Redesigning an antibody against a Strongylus vulgaris protein

The target was the nucleotide-diphospho-sugar transferase domain-containing protein of Strongylus vulgaris.

Target sequence, possibly a single domain: MSSESFKATVNSLPPNEEAFVLILNSHALNMTLNWLCNTEGLEGVHNKSLVVTLDKKAADILRELWPNVRQLNWLVPALEQPFNYGDGPYQLFYLFRANLARSLLASGRSFWMIQQVQFR

Starting antibody Fv, numbered sequentially along each chain: VH: QVQLQQPGAELVRPGASVKLSCKASGYTLTNYQINWFKQRPDQGLEWIGRINLSTGDTHYNQKFKDKAILTVDRSSSTAYMQLSSLTSEDSAVYYCTRRDSPSPNGPRKDYWGQGTSVTVSS VL: DVVMTQTPLSLPVSLGDQASISCRSSQTNDDELLDLLRHWYLQKPGQSPKLLIYKLSNRASGVPDRFSGSGSGTDFTLKISRVEAEDLGVYFCSQFHDGDKTFGGGTKLEIK

Every structure and binding effect described here was predicted by computer, not measured.

Round 1 made the light-chain swap p.Leu34Asp in CDR-L1. Under it, predicted binding was far better than that of the starting design. Neither residue touched the target steadily, but the pose shifted. Heavy-chain Asn31 and Ser101 gained hydrogen bonds to target Asn68, while light-chain Leu37 moved from target Ile61 and Glu64 to Leu65. Replacing a greasy side chain with a charged one may have changed how the loop settled. This variant became the incumbent.

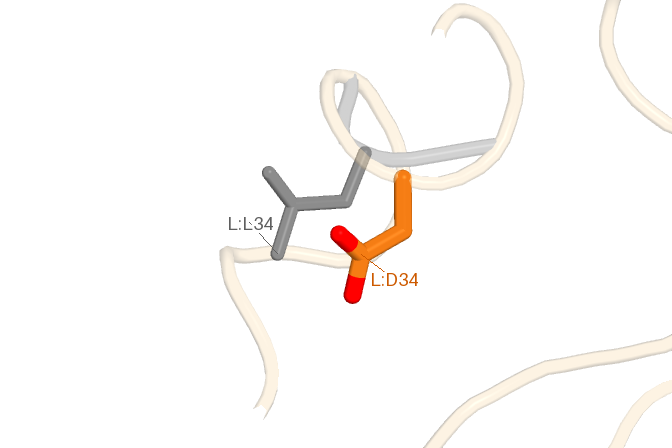
Light-chain p.Leu34Asp, with the old binder laid onto the new pose, the old side chain gray and the new one orange; target residues, blue in close-ups, are too distant to appear here. In every panel, a dashed line is a polar contact in that particular model; some don't hold up in repeat predictions, and the text doesn't count them.

Round 2 tried heavy-chain p.Thr55Asn in CDR-H2. By the model's reckoning, the variant was about as good a binder as the incumbent, which stayed. Neither small polar side chain made lasting contact with the target in this pose, which may explain the tie.

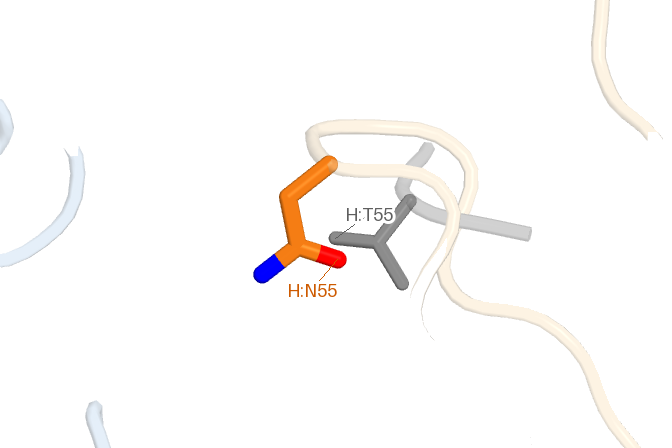
Heavy-chain p.Thr55Asn, with no target residue near enough to draw.

Round 3 paired heavy-chain p.Asn31Ser in CDR-H1 with light-chain p.Lys101Arg in CDR-L3. With both engineered in, the target was predicted to find the antibody an essentially unchanged partner. Ser31 only grazed target Asn68, where Asn31 had made a backbone hydrogen bond. Arginine preserved lysine's positive charge and its salt bridge to target Glu64. Neither swap was kept.

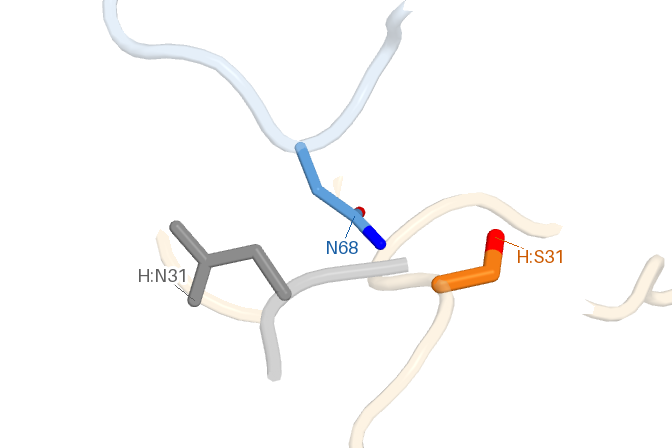
Heavy-chain p.Asn31Ser beside target Asn68, with the old binder laid onto the new pose.

Round 4 introduced heavy-chain p.Ser101Arg in CDR-H3. Going by the prediction, it probably left the antibody binding just as tightly, and the incumbent stood. Serine's hydrogen bond to target Asn68 disappeared and arginine found no steady partner, suggesting that this bond was worth little.

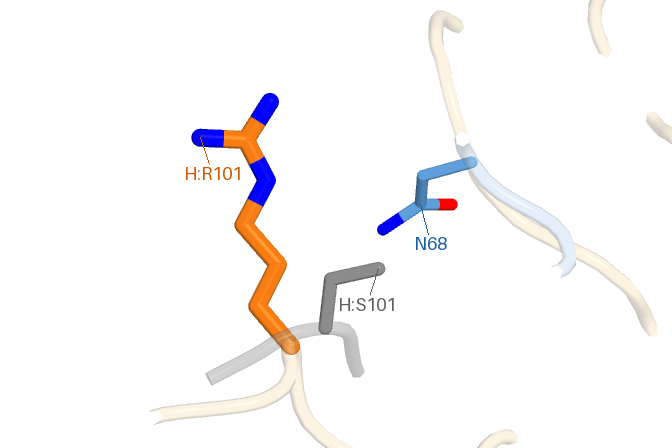
Heavy-chain p.Ser101Arg with target Asn68.

Round 5 combined heavy-chain p.Asn31Ser and p.Gln33Ile, both in CDR-H1. Under these swaps, computed binding was largely unaffected, so the incumbent remained. Position 31 again gave up its backbone hydrogen bond to target Asn68. Isoleucine rested against target Pro67 as glutamine had, so that ring seemed to accept either a polar or a nonpolar neighbor.

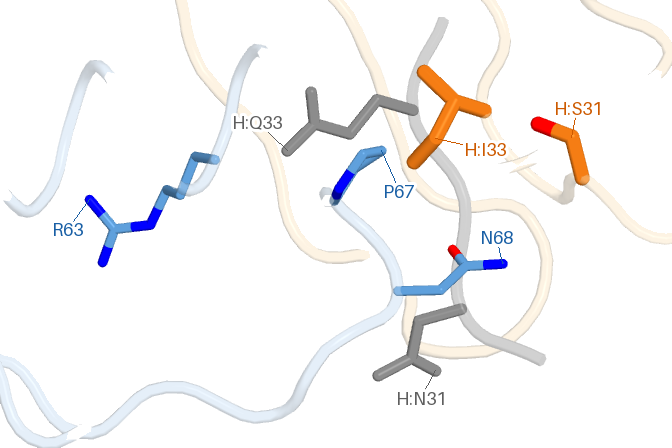
Heavy-chain p.Gln33Ile and p.Asn31Ser with target Arg63, Pro67 and Asn68.

Round 6 brought heavy-chain p.Asp57Val in CDR-H2 together with light-chain p.Leu37Tyr in CDR-L1. The model reckoned this a far weaker binder than the incumbent, and it was dropped. Asp57 had lacked a steady contact, while Leu37 had leaned on target Leu65. The variant could not be placed on the target with confidence, so its contacts were unknown. A bulky tyrosine might have crowded the target helix, but the two swaps were never tested apart.

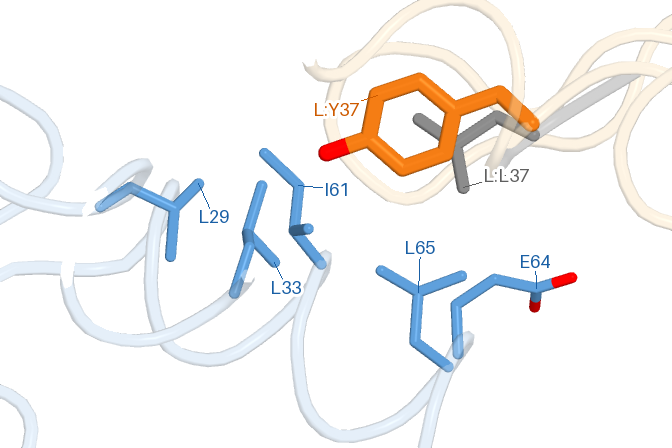
Light-chain p.Leu37Tyr, with the variant laid onto the earlier pose, among target Leu29, Leu33, Ile61, Glu64 and Leu65.

Round 7 altered CDR-L1 with light-chain p.Glu32Asp and p.Leu36Gln. The target was expected to find this antibody much the same partner, and the incumbent held. The shorter aspartate lost glutamate's hydrogen bond to target Asn30. Leucine had packed against target Leu33 and Leu65, and glutamine, polar at its tip but fairly long, still reached the latter.

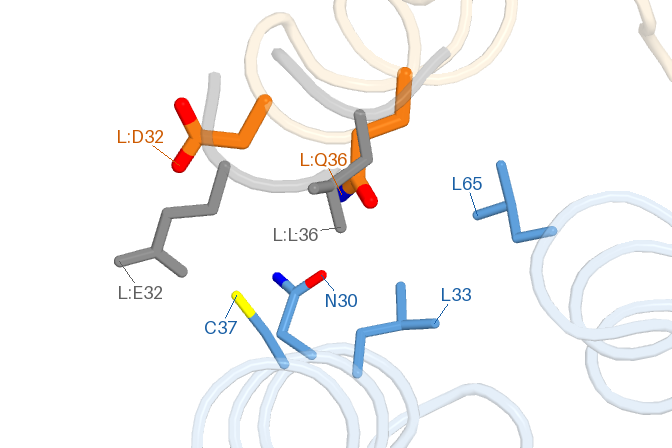
Light-chain p.Leu36Gln and p.Glu32Asp with target Asn30, Leu33, Cys37 and Leu65.

Round 8 tested heavy-chain p.Pro104Ala in CDR-H3 with light-chain p.Leu36Asn. As modelled, the pair probably left the antibody binding less tightly, and it was set aside. The pose moved, with Ala104 keeping proline's contact with target Gly41 and adding a backbone hydrogen bond to target Glu40. Asn36 lost target Leu33 and only brushed target Leu65. Asparagine may have been too short to do what glutamine had done, or removing proline may have loosened CDR-H3.

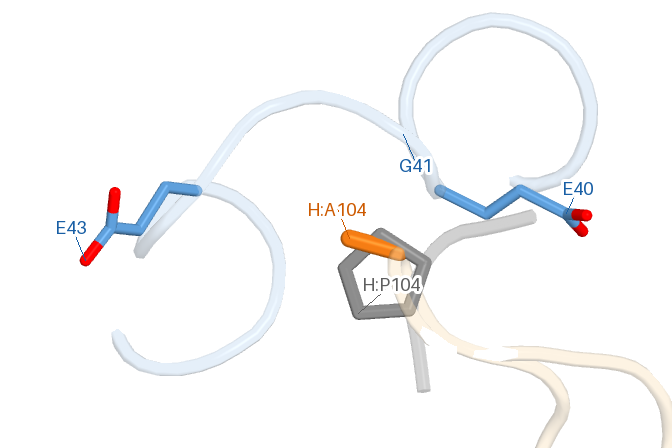
Heavy-chain p.Pro104Ala with target Glu40, Gly41 and Glu43.

Round 9 put light-chain p.Leu33Pro into CDR-L1. Under this swap, predicted binding was worse, so leucine stayed. It had lain against target Leu29 and Ile61, whereas proline met target Leu33 and Ile61. Proline's short reach and constrained backbone may have made a poorer fit to this hydrophobic patch.

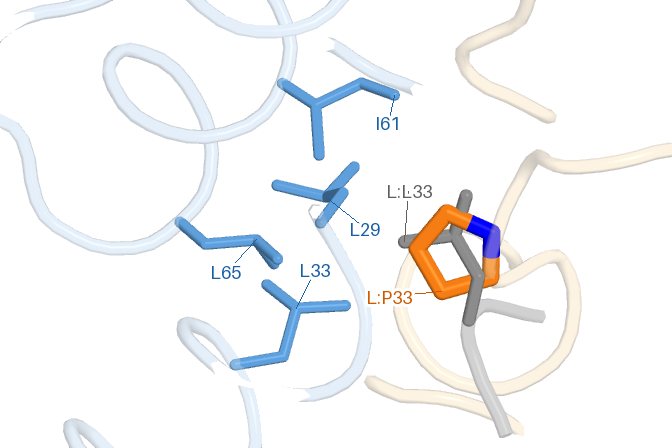
Light-chain p.Leu33Pro with target Leu29, Leu33, Ile61 and Leu65.

Round 10 tried heavy-chain p.Ser101Leu. By the model's reckoning, the variant roughly matched the incumbent, which kept its place. Leucine could not reproduce serine's side-chain hydrogen bond and merely skimmed target Asn68. As in round 4, that bond looked dispensable.

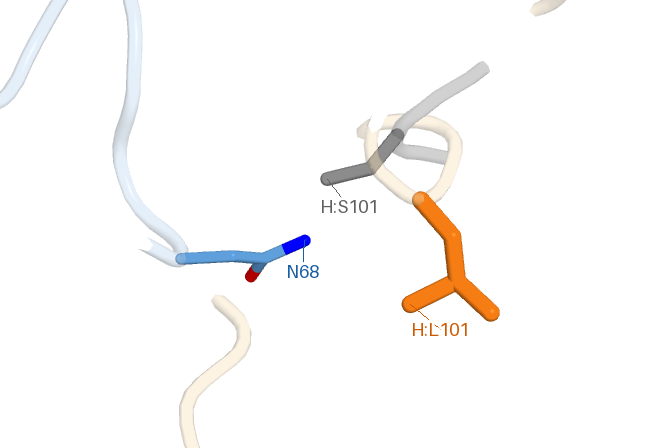
Heavy-chain p.Ser101Leu beside target Asn68.

Round 11 joined heavy-chain p.Gln33Ile to light-chain p.Phe96Val in CDR-L3. With these built in, the target was predicted to find the antibody a tighter partner. Heavy-chain position 33 switched from target Pro67 to Arg63, while the smaller valine kept phenylalanine's contacts with target Asp60 and Glu64 but let go of Ile61. The pose shifted, bringing heavy-chain Tyr32 onto target Asn68, heavy-chain Thr55 onto target Ala8, and heavy-chain Asp57 into a hydrogen bond with target Ser5.

Removing the aromatic ring may have let the antibody settle differently. Isoleucine had brought no gain in round 5, but valine was never tested alone, so the credit stayed with the pair. Both entered the new incumbent.

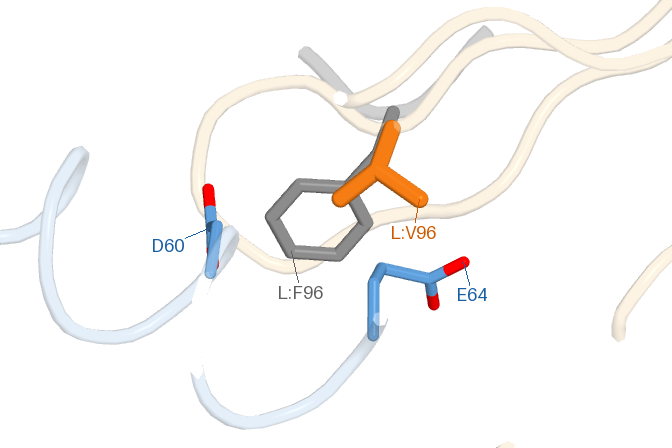
Light-chain p.Phe96Val by target Asp60 and Glu64, with the old binder laid onto the new pose.

Round 12 made a swap in each heavy-chain CDR: p.Asn31Ser, p.Thr55Asn and p.Asn105Arg. On the computed evidence, they probably left the antibody binding more tightly. Ser31 settled against target Pro67, which Asn31 had only grazed. Asn55 kept threonine's packing against target Ala8 and Thr9 and added hydrogen bonds to target Ser5 and Thr9, natural partners for an amide. Arg105 made a backbone hydrogen bond to target Glu40, where Asn105 had no regular contact.

Heavy-chain Tyr32 also gained a backbone hydrogen bond with target Pro67 and packing against target Val69. Asn55 had made no difference in round 2, and the newer pose may have put partners within its reach, though no single swap could be credited. All three were carried forward.

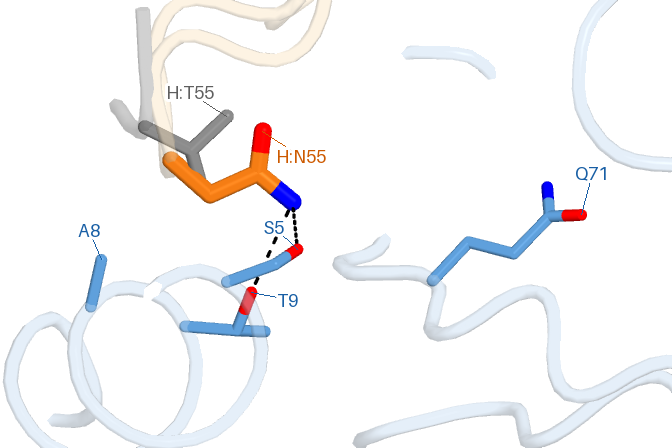
Heavy-chain p.Thr55Asn with target Ser5, Ala8, Thr9 and Gln71.

Round 13 took light-chain p.Lys101Arg on its own. Under it, modelled binding was about the same, and lysine stayed. The salt bridge to target Glu64 survived, as in round 3, suggesting that positive charge mattered more here than the shape carrying it.

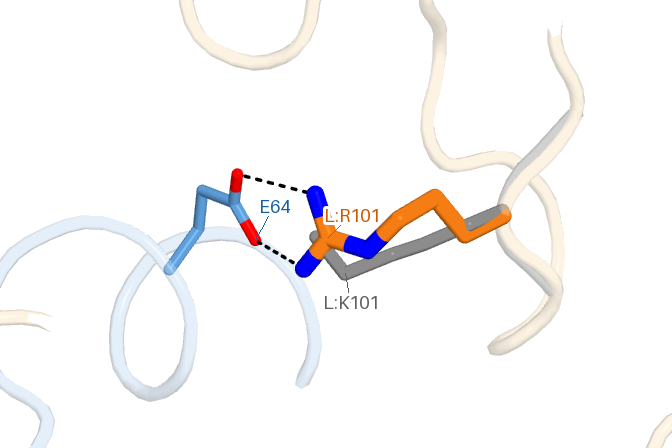
Light-chain p.Lys101Arg with target Glu64.

Round 14 combined heavy-chain p.Tyr32Asn and p.Ser101Pro with the light-chain reversion p.Asp34Leu. By the model's reckoning, this variant was a far weaker binder than the incumbent, and it was discarded. Tyr32 had spread across target Asn68, Val69 and Arg70 and hydrogen-bonded to Pro67 and Arg70, but asparagine held only Asn68. Pro101 brushed that same target residue, where serine by now had no steady contact.

Light-chain Asp34 had acquired a salt bridge to target Lys57 since round 1, and leucine could not replace it. Heavy-chain Asn55 also lost part of its hold. The losses at positions 32 and 34 were both plausible causes, but this round could not separate them.

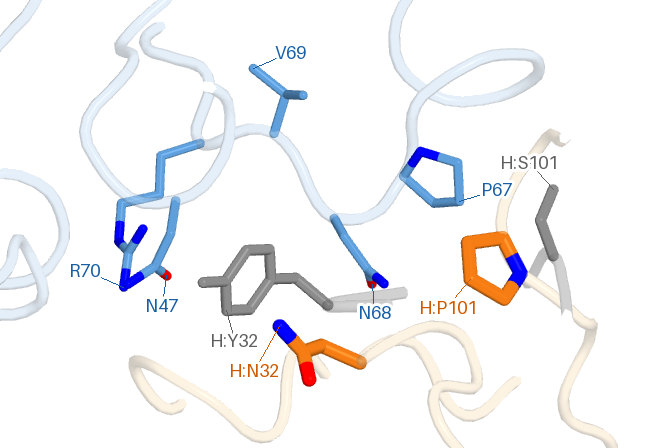
Heavy-chain p.Tyr32Asn and p.Ser101Pro with target Asn47, Pro67, Asn68, Val69 and Arg70.

Round 15 paired heavy-chain p.Ser31His with heavy-chain p.Arg99Lys in CDR-H3. The target was expected to find this antibody a looser partner, so neither was adopted. Histidine traded serine's packing against target Pro67 for glancing contacts. Lysine kept the salt bridge to target Glu64 but lost arginine's hydrogen bond to that residue's backbone, and heavy-chain Tyr32 lost its hydrogen bonds to target Pro67 and Arg70. Histidine's bulk may have displaced its neighbor, or arginine's broader hydrogen-bonding head may have been missed.

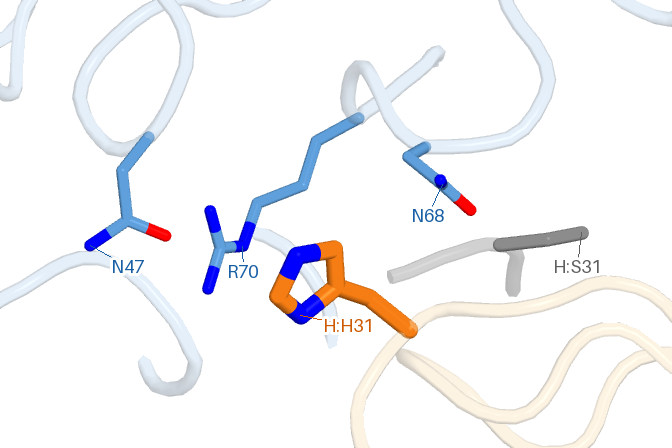
Heavy-chain p.Ser31His near target Asn47, Asn68 and Arg70, with the old binder laid onto the new pose.

Round 16 tested heavy-chain p.Tyr32Asn with heavy-chain p.Pro102Ala in CDR-H3. According to the prediction, they probably left the antibody binding less tightly, and the incumbent stayed. Tyrosine's broad footprint again shrank to target Asn68 alone, which Ala102 also met, whereas proline had made no steady contact. The pose shifted, and heavy-chain Asn55 came away from target Ala8 and Thr9. A second setback involving Asn32 pointed to the value of tyrosine, although that swap was never isolated.

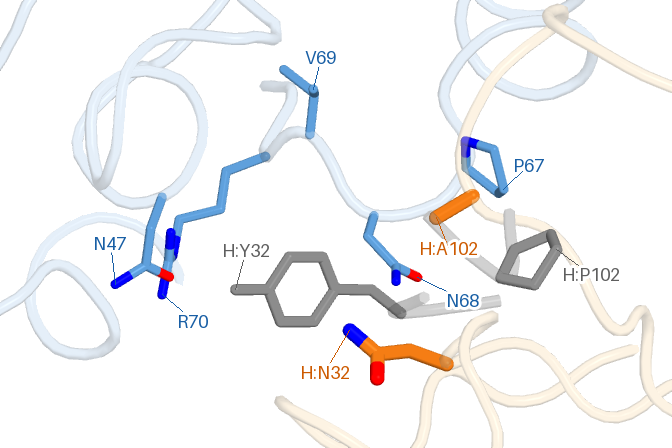
Heavy-chain p.Tyr32Asn and p.Pro102Ala with target Asn47, Pro67, Asn68, Val69 and Arg70.

Round 17 tried heavy-chain p.Ser101Pro alone. Under it, predicted binding was essentially unaffected, and serine was retained. Proline rested against target Asn68, where serine had no lasting contact, to no evident benefit. This tolerance suggested that the large loss in round 14 came mainly from the other swaps.

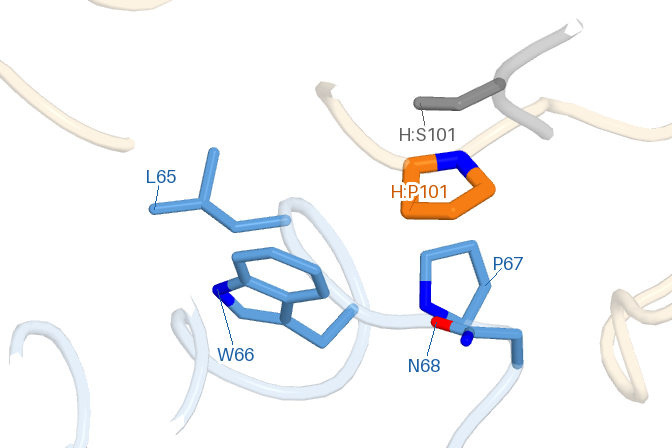
Heavy-chain p.Ser101Pro with target Leu65, Trp66, Pro67 and Asn68.

The best design overall came from round 12, with a confidently modelled interface and far better predicted binding than the start. It carried heavy-chain p.Asn31Ser, p.Gln33Ile, p.Thr55Asn and p.Asn105Arg, plus light-chain p.Leu34Asp and p.Phe96Val.

Final sequence: VH: QVQLQQPGAELVRPGASVKLSCKASGYTLTSYIINWFKQRPDQGLEWIGRINLSNGDTHYNQKFKDKAILTVDRSSSTAYMQLSSLTSEDSAVYYCTRRDSPSPRGPRKDYWGQGTSVTVSS VL: DVVMTQTPLSLPVSLGDQASISCRSSQTNDDELDDLLRHWYLQKPGQSPKLLIYKLSNRASGVPDRFSGSGSGTDFTLKISRVEAEDLGVYFCSQVHDGDKTFGGGTKLEIK

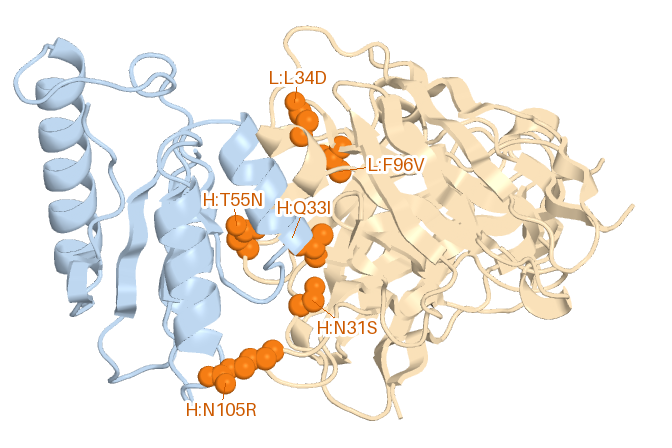
The whole final complex, with the target pale blue, the binder pale orange, and side chains that differ from the start as orange spheres.

The predictions favored a binder that matched both the charged and the greasy parts of the target helix running from Lys56 to Leu65. Light-chain Asp31 and Asp34 offered negative charge to target Lys57, and Asp34 was the only single swap to bring a large predicted gain. Target Glu64 drew positive charge from heavy-chain Arg99 and light-chain position 101, where lysine or arginine served. Light-chain leucines at 33, 36 and 37 covered the surface around target Ile61, with the compact light-chain Val96 against target Asp60 and Glu64.

Beyond that helix, the favored design set a small Ser31, an aromatic Tyr32 and a nonpolar Ile33 from the heavy chain against the target loop from Pro67 to Arg70. Heavy-chain Asn55 and Asp57 supplied polar partners around target Ser5 and Thr9, while heavy-chain Pro104 and Arg105 met target Glu40. Heavy-chain position 101 tolerated very different side chains.

The predictions argued against proline at light-chain position 33 and leucine at 34. With less certainty, because the swaps came in combinations, they also disfavored light-chain Asn36 and Tyr37, and heavy-chain His31, Asn32, Val57, Lys99 and alanine in place of either Pro102 or Pro104.